The target is S-adenosylmethionine decarboxylase proenzyme, from a bacterium of the candidate phyla.

Target sequence: MREQALGRHLIVEVFDADPSLLNDAQALEQLLLDAARAAHATVIQSVFHQFSPYGVSGVVVIAESHLAIHTWPEYGYAAIDIFTCGPKMDLDAAIEVIRAGLGGRIFQIEIRRGQGVQSFQCAVGA

Starting nanobody, numbered sequentially along the chain: QVQLQESGGGLVQAGGSLRLSCAASGNTSNLRLMGWYRQAPGKEREFVAAIARSGRAFYADSVKGRFTISRDNAKNTVYLQMNSLKPEDTAVYYCASIPRRYWGQGTQVTVSS

In silico complex, binder last:
Amino acid sequence: MREQALGRHLIVEVFDADPSLLNDAQALEQLLLDAARAAHATVIQSVFHQFSPYGVSGVVVIAESHLAIHTWPEYGYAAIDIFTCGPKMDLDAAIEVIRAGLGGRIFQIEIRRGQGVQSFQCAVGA
Amino acid sequence: QVQLQESGGGLVQAGGSLRLSCAASGNTSNLRLMGWYRQAPGKEREFVAAIARSGRAFYADSVKGRFTISRDNAKNTVYLQMNSLKPEDTAVYYCASIPRRYWGQGTQVTVSS
């Protein structure tokens, strides 16, 4: 268990993905819903928007927080973030569903959120 | 351009086992992630399991530990081994590609008590 963090925030970049898939809001919505379910999240709702002429933004709201995506089909690139407030969610499974579904290469960083929110010290000189 | 055909469904007593198969044909080069879904009468279709070309498998909570998904990439075939079946597993089971949803026609699984 990570101390003193309120949540885990996974920042994910997908390179060299299929441009036609990255421009398909319905397919991307289903992919992120499947990723959430494979990660054992409780899905609440999702909202996806198809931009003209290219690109998709979307969010899957889960009880544990969210998955979000924005795509640049013209570059074969997607930016994804996954936020969860507990250890139950299998983030590795979510990422592997996304990787297997989109193809391409993944780079990821995990950020612990809310570190230090419960403590503050102000040093006072004499 | 992809056809998916499920088979292996049937009637089984609770506690029994069935093995479902899904054969893919046509332009299968883009079938990276394949899955099984099920739909009981009056219910929405739900995710059951998925498997990547690497063989890594993912499961819904309701079936984890009882069902095993596998694939034979050379035959373009995905399998679902269903053990310890319960009446609540009764549904039409569909094979599908992920995220591009090519669906099979479904195979009925009925688990009697």
């Amino acid at each position: 268990m990570r101390e003193q963090a309120l949540g885990r925030h996974l920042i994910v970049e997908v390179f060299d993905a299929d441009p036609s898939l990255l421009n398909d809001a319905q397919a991307l919505e289903q992919l992120l819903l499947d990723a959430a379910r494979a990660a054992h999240a409780t899905v609440i709702q999702s909202v996806f928007h198809q931009f003209s002429p290219y690109g998709v933004s979307g969010v899957v709201v889960i009880a544990e927080s969210h998955l979000a995506i924005h795509t640049w089909p013209e570059y074969g690139y997607a930016a994804i973030d996954i936020f969860t407030c507990g250890p139950k969610m299998d983030l590795d499974a979510a990422i592997e569903v996304i990787r297997a579904g989109l193809g391409g290469r993944i780079f990821q960083i995990e950020i612990r959120r809310g570190q230090g929110v419960q403590s503050f010290q102000c040093a006072v000189g004499a | 351009q992809v056809q998916l055909q499920e088979s292996g469904g049937g009637l089984v007593q609770a506690g029994g086992s069935l093995r479902l198969s899904c054969a893919a044909s046509g332009n299968t080069s883009n079938l990276r992630l394949m899955g099984w879904y099920r739909q009981a009468p009056g219910k929405e279709r739900e995710f059951v399991a998925a498997i990547a070309r690497s063989g890594r498998a993912f499961y819904a909570d309701s079936v984890k530990g009882r069902f095993t998904i596998s694939r034979d990439n050379a035959k373009n075939t995905v399998y679902l081994q269903m053990n310890s079946l319960k009446p609540e597993d009764t549904a039409v089971y569909y094979c599908a590609s992920i995220p591009r949803r090519y669906w099979g026609q479904g195979t009925q699984v009925t688990v009697s008590s």

All structures and binding outcomes here came from computer prediction, and none was measured.

## Candidate 1: R100Y

The binder's Arg100, in CDR3, hydrogen-bonded to the target's Ser20 and formed a salt bridge with Asp24. With R100Y in place, the binder was predicted to bind worse than the starting design, which stayed the current lead.

Tyrosine only grazed the target's Gln30. The binder's Arg32 gained a hydrogen bond to the backbone of target Ala100, but its Arg101 lost a salt bridge to Asp34 and its packing on Gln30. The ring probably suited this polar patch poorly and unsettled its neighbor.

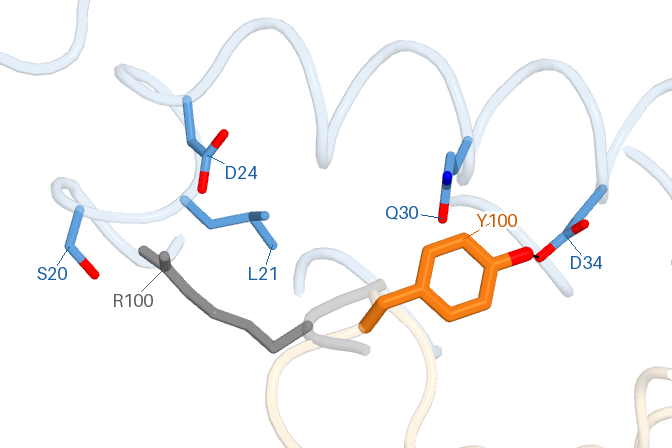
R100Y near target Ser20, Asp24 and Gln30, with the old side chain gray, the new one orange and target residues blue. These views use one predicted model apiece and draw its polar contacts as dashes; the discussion ignores those that don't recur across predictions.

## Candidate 2: L33R

The binder's Leu33, in CDR1, rested on the target's Val97, Ala100 and Gly101. Predicted affinity after L33R fell sharply.

No reliable bound arrangement emerged. These small, nonpolar target residues likely offered a long, charged side chain nothing to pair with.

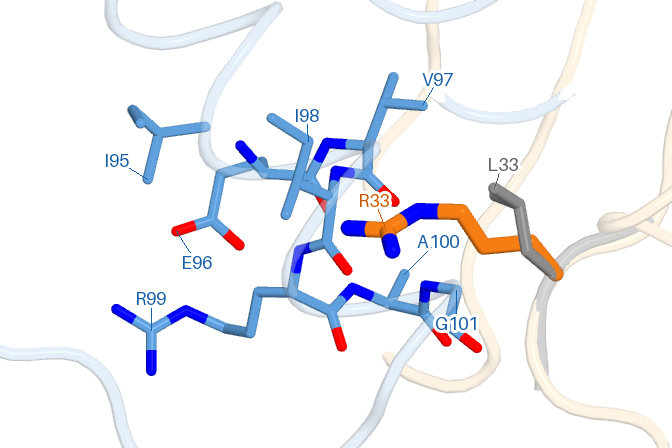
L33R overlaid on the earlier design's pose, near target Val97, Ala100 and Gly101.

## Candidate 3: Y59F, I98F and P99Y

The binder's Tyr59, in CDR2, brushed the target's Arg37, Ala38 and His40. In CDR3, Ile98 lightly touched target Leu31 and Asp34, while Pro99 sat against Leu21, Ala27, Leu31 and Gly101. The variant carrying Y59F, I98F and P99Y had far weaker modelled binding than the current lead.

It could not be placed with confidence. Adjacent aromatic rings may have crowded CDR3, though no change could be blamed individually.

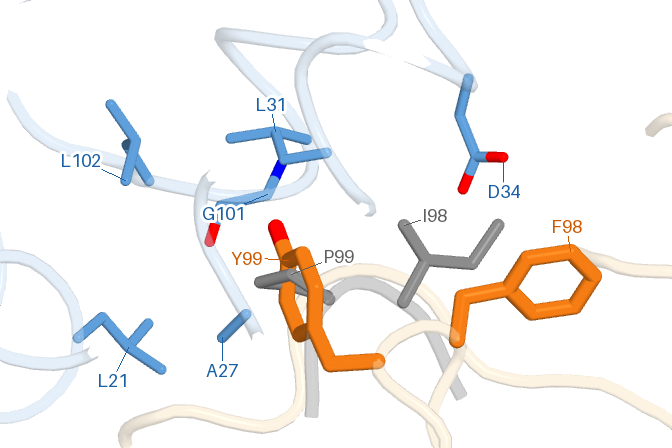
P99Y and I98F near target Leu21, Ala27, Leu31 and Asp34.

## Candidate 4: A52I, R53S and R101G

In the binder's CDR2, Ala52 just reached the target's Ala100, and Arg53 had no lasting contact. Its Arg101, in CDR3, packed and hydrogen-bonded with target Gln30 and formed a salt bridge with Asp34. With A52I, R53S and R101G, predicted binding improved, and this became the current lead.

Ile52 packed against target Ala100, while the new serine and glycine made no steady contacts. The binder's Arg32 gained a hydrogen bond to target Ala100's backbone, Ile98 settled on Gln30, and Arg100 paired with Asp18. Meanwhile, binder Leu33, Phe47 and Arg56 lost packing on target Val97, Ala38 and Glu96, respectively. Better filling at position 52 or a more flexible CDR3 may have helped, but the changes were never separated.

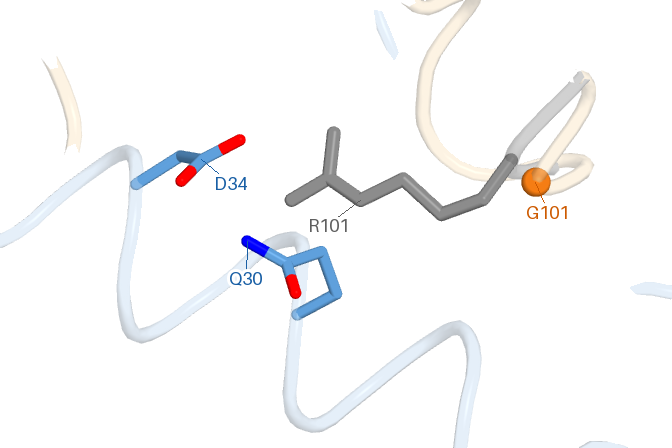
R101G beside target Gln30 and Asp34.

## Candidate 5: I52T, F58T and Y59F

Within the binder's CDR2, Ile52 lay on target Ala100, Phe58 covered Ala38, Ala93, Glu96 and Val97, and Tyr59 skimmed His40. Against the current lead, I52T, F58T and Y59F were predicted to make a much poorer binder.

The complex had no dependable structure. Small, polar threonines would remove much of the nonpolar packing surface, a plausible cause, although the individual effects remained unknown.

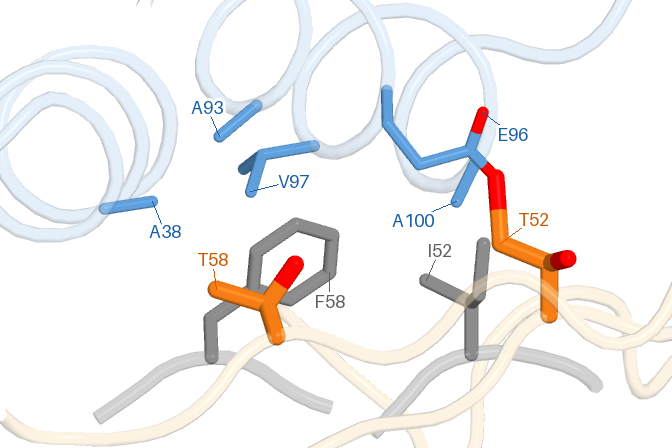
F58T and I52T near target Ala38, Ala93, Val97 and Ala100.

## Candidate 6: I52R

The binder's Ile52 packed on the target's Ala100. With I52R alone in place, the binder was expected to bind far worse.

Its position on the target became uncertain. An alanine methyl group offers only nonpolar contact, which probably suited compact isoleucine better than long, charged arginine.

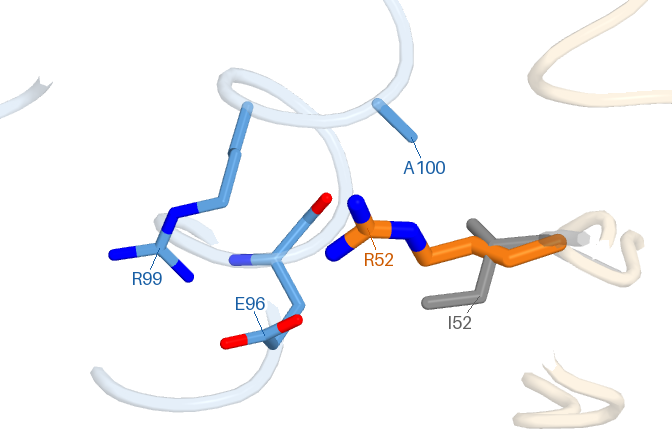
I52R overlaid on the earlier design's pose, near target Glu96, Arg99 and Ala100.

## Candidate 7: R32W, I52M and P99W

The binder's Arg32, in CDR1, hydrogen-bonded to the backbone of target Ala100 and Gly101. Ile52 also met that alanine, and Pro99 lay against target Leu21, Ala27 and Gly101. Computed affinity after R32W, I52M and P99W was greatly reduced.

No convincing complex formed. Losing arginine's hydrogen bonds or forcing bulky tryptophans against the helices could each explain this, and methionine's share was unclear.

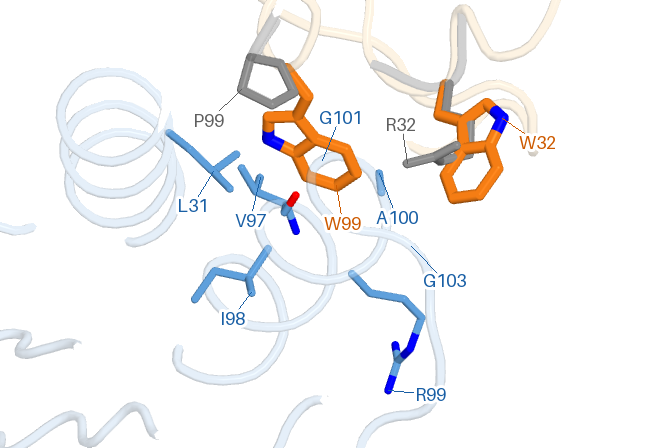
P99W and R32W overlaid on the earlier design's pose, near target Leu31, Ala100 and Gly101.

## Candidate 8: I98H

The binder's Ile98 rested against Gln30 and Leu31 on a target helix. The I98H variant's predicted binding was much weaker than the current lead's.

The prediction did not settle on a placement. Histidine's flat, polar ring probably could not reproduce a branched hydrocarbon's fit against leucine.

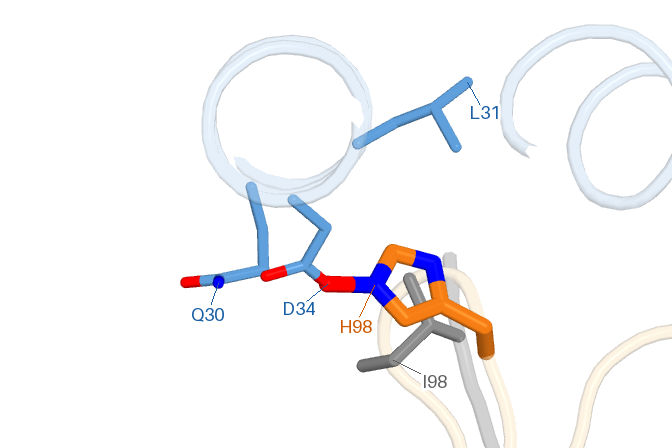
I98H beside target Gln30, Leu31 and Asp34.

## Candidate 9: R100T

The binder's Arg100 now formed a salt bridge with target Asp18, hydrogen-bonded to Ser20 and packed on Leu21. Under R100T, modelled binding was about the same, and the current lead was kept.

Threonine only brushed target Leu21, while the binder's Pro99 picked up packing on Leu31. The salt bridge thus seemed dispensable here, perhaps because a small polar residue let the loop settle nearby.

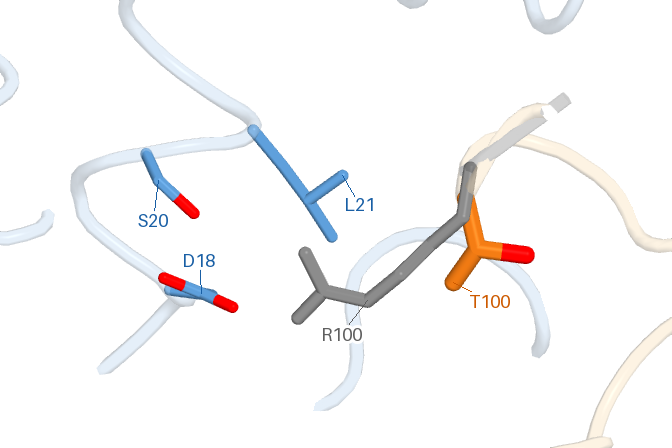
R100T near target Asp18, Ser20 and Leu21.

## Candidate 10: L33F

In the current lead, the binder's Leu33 packed on target Ala100. L33F was predicted to leave a far poorer binder.

There was no trustworthy bound structure. Phenylalanine kept the nonpolar character yet fared as arginine had, suggesting that this position had little room for a larger side chain.

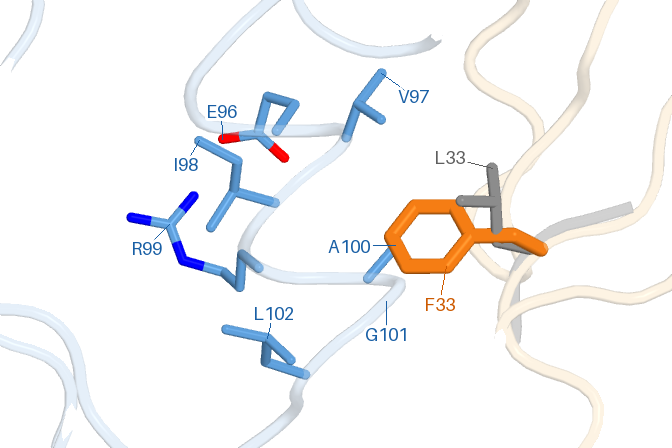
L33F overlaid on the earlier design's pose, near target Val97, Ala100 and Gly101.

## Candidate 11: Y59D

The binder's Tyr59 made only glancing contact with the target's His40. With Y59D in place, the binder was predicted to bind better, and the change was carried into the current lead.

Asp59 lightly touched target Arg37 and His40, while the binder's Arg56 gained packing and a salt bridge with Glu96. A negative charge may have suited the nearby target arginine, but no salt bridge appeared there, so the benefit could have come indirectly through CDR2's positioning.

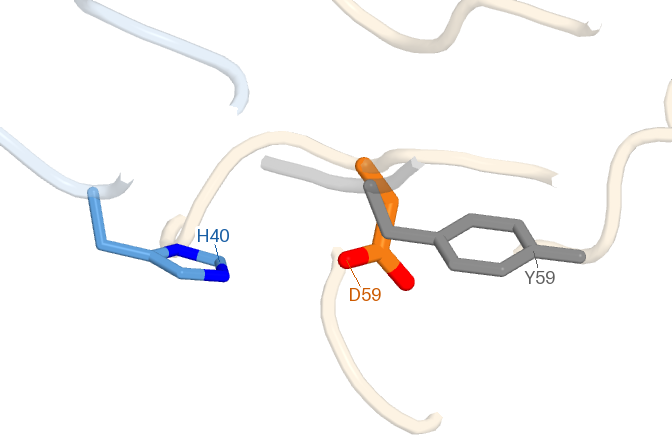
Y59D beside target His40.

## Candidate 12: R32E, D59E and P99M

The binder's Arg32 hydrogen-bonded to the backbone of target Ala100 and Gly101, Asp59 grazed Arg37 and His40, and Pro99 packed on Leu21, Ala27 and Gly101. Predicted affinity after R32E, D59E and P99M dropped steeply.

Glu32 lay against target Ala100 without the hydrogen bonds, and Glu59 had no steady contact. Met99 kept proline's partners and added target Leu31, but the binder's Arg100 lost its packing on Leu21. Glutamate cannot normally donate hydrogen bonds to backbone carbonyls, which may have mattered, as might losing proline's rigidity. Neither effect was isolated.

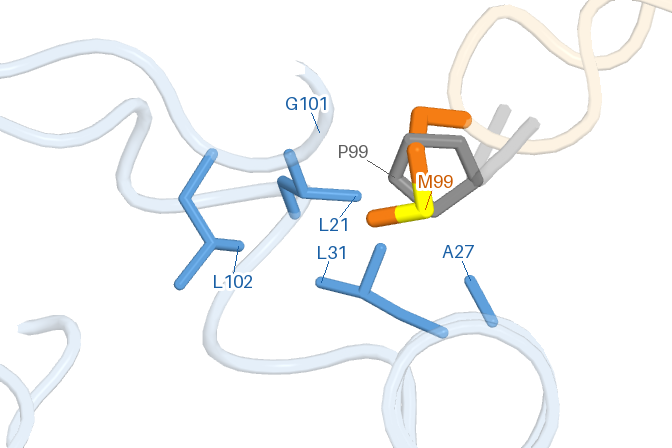
P99M among target Leu21, Ala27, Leu31 and Gly101.

## Candidate 13: L33S, I52L and R100W

The binder's Leu33 now lightly touched target Leu31, Val97, Ala100 and Gly101. Its Ile52 packed on target Ala100, and its Arg100 paired with Asp18 and lay on Leu21. The variant with L33S, I52L and R100W had far weaker computed binding than the current lead.

Its docking was unresolved. Serine may have left a gap, leucine altered the fit, or tryptophan suited the polar edge poorly.

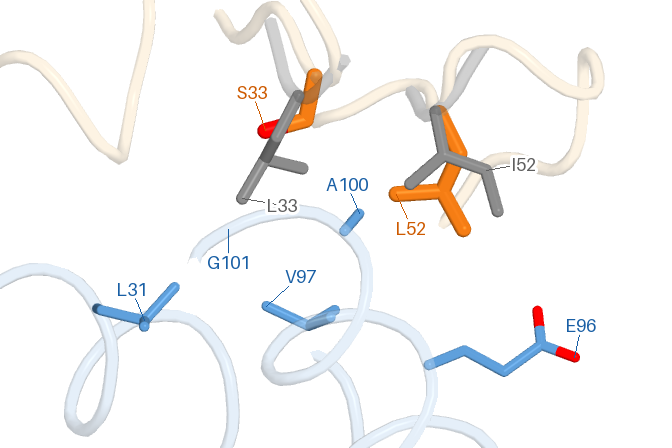
L33S and I52L overlaid on the earlier design's pose, near target Val97, Ala100 and Gly101.

## Candidate 14: R100L

The binder's Arg100 bridged to target Asp18 and rested on Leu21. With R100L, predicted binding suffered.

Leucine kept the packing on Leu21 but could not pair with Asp18, and the binder's Arg56 lost its salt bridge to target Glu96. Since threonine had been tolerated in an earlier lead, lost charge alone seemed an incomplete explanation. As with tyrosine, a bulky, largely nonpolar residue may have disturbed contacts elsewhere.

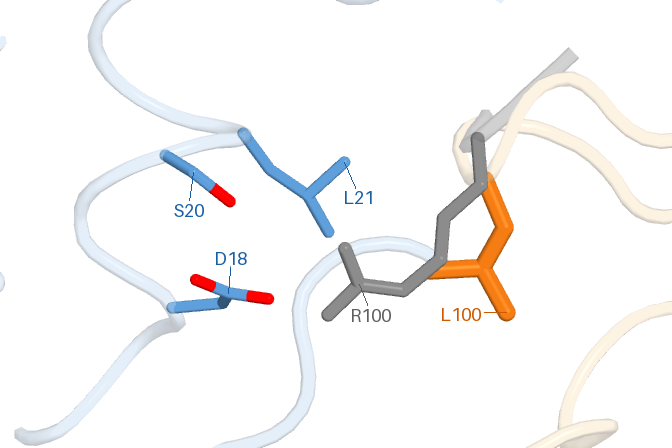
R100L near target Asp18, Ser20 and Leu21.

## Candidate 15: L33E, P99S and R100Y

The binder's Leu33 skimmed target Leu31, Val97, Ala100 and Gly101, Pro99 sat on Leu21, Ala27 and Gly101, and Arg100 engaged Asp18 and Leu21. Against the current lead, L33E, P99S and R100Y were expected to give a much poorer binder.

No credible placement was found. Glutamate and serine put polar groups against nonpolar surface, and R100Y had already been unfavorable alone, so several effects may have combined.

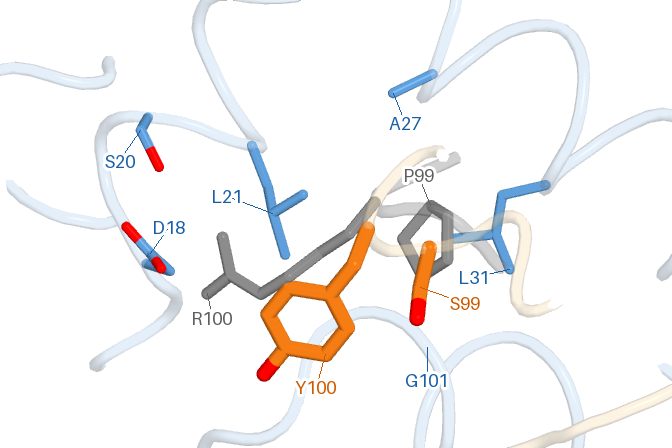
P99S and R100Y overlaid on the earlier design's pose, near target Asp18, Leu21 and Ala27.

## Candidate 16: L33T, R56K and F58Y

The binder's Arg56, in CDR2, formed salt bridges with target Asp90, Asp92 and Glu96. Phe58 packed on target Ala38, Ala93 and Val97, and Leu33 made light contact around Val97. With L33T, R56K and F58Y in place, the binder was predicted to bind far worse.

The bound geometry was unreliable. Lysine lacks arginine's broad head for engaging several acids, while tyrosine and threonine add hydroxyls near nonpolar surface. Any of these could have been responsible.

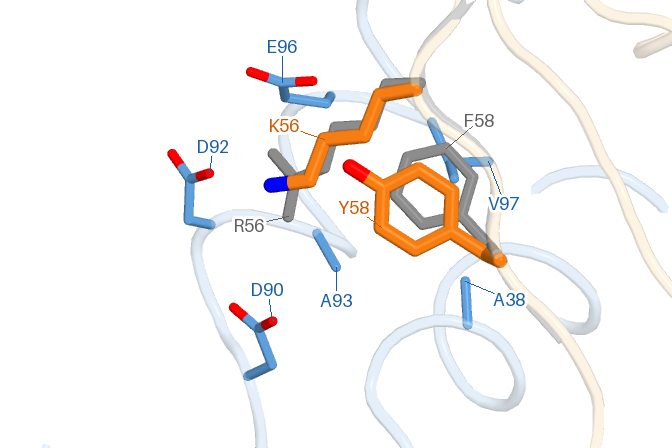
F58Y and R56K overlaid on the earlier design's pose, near target Ala38, Asp90, Asp92, Glu96 and Val97.

## Candidate 17: I98Q

The binder's Ile98 still packed against target Gln30 and Leu31. Modelled affinity after I98Q was sharply reduced.

The binder had no well-defined position. Together with the histidine result, this suggested that the site favored a branched, nonpolar side chain over a polar one.

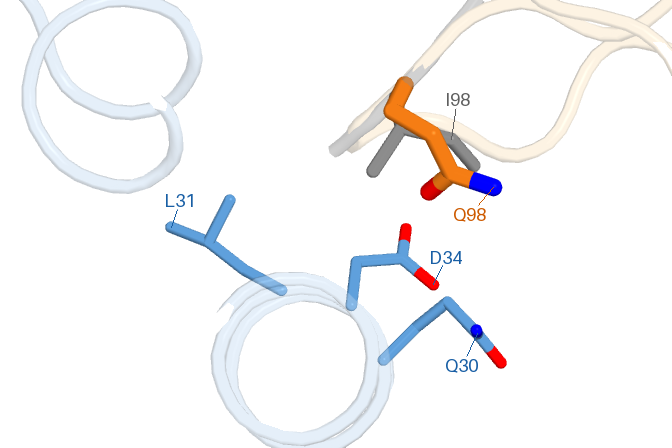
I98Q beside target Gln30, Leu31 and Asp34.

## What the target wants

The best design was candidate 11, carrying A52I, R53S, Y59D and R101G. Its interface was modelled with confidence, and its predicted binding was far better than the starting design's.

Final sequence: QVQLQESGGGLVQAGGSLRLSCAASGNTSNLRLMGWYRQAPGKEREFVAAIISSGRAFDADSVKGRFTISRDNAKNTVYLQMNSLKPEDTAVYYCASIPRGYWGQGTQVTVSS

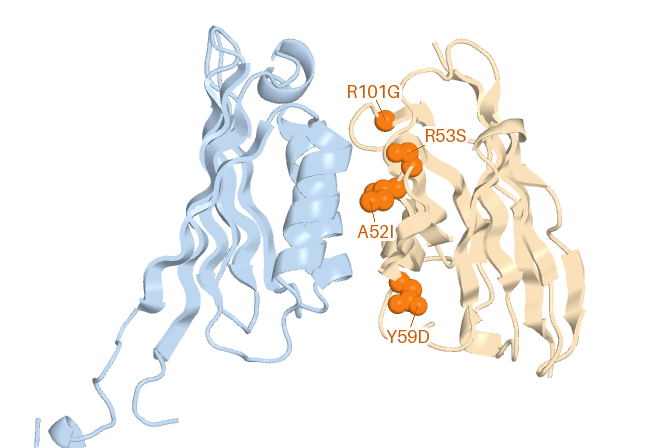
The final complex, with the target pale blue, the binder pale orange and side chains that differ from the start as orange spheres.

The predictions favored closely fitting nonpolar side chains against the target's helices: binder Ile52 on Ala100, Phe58 on Ala38, Ala93 and Val97, Ile98 on Gln30 and Leu31, and Pro99 on Leu21, Ala27 and Gly101. Leu33 was worth keeping despite its light contacts. Single changes supported the choices at 33, 52 and 98, whereas 58 and 99 were changed only in combinations.

Around that core, the favored design used binder Arg32 to reach the target backbone at Ala100 and Gly101, and Arg56 to meet Asp90, Asp92 and Glu96, though neither was tested alone. Aspartate was preferred to tyrosine at binder position 59, and position 100 accepted arginine or, in an earlier lead, threonine. The framework contacts were never varied: binder Tyr37 hydrogen-bonded to target Asp34, Phe47 packed on Asp34 and Arg37, and Asp61 hydrogen-bonded to His40.

The predictions argued against larger side chains at binder position 33, arginine at 52, polar residues at 98, and bulky, largely nonpolar residues at 100.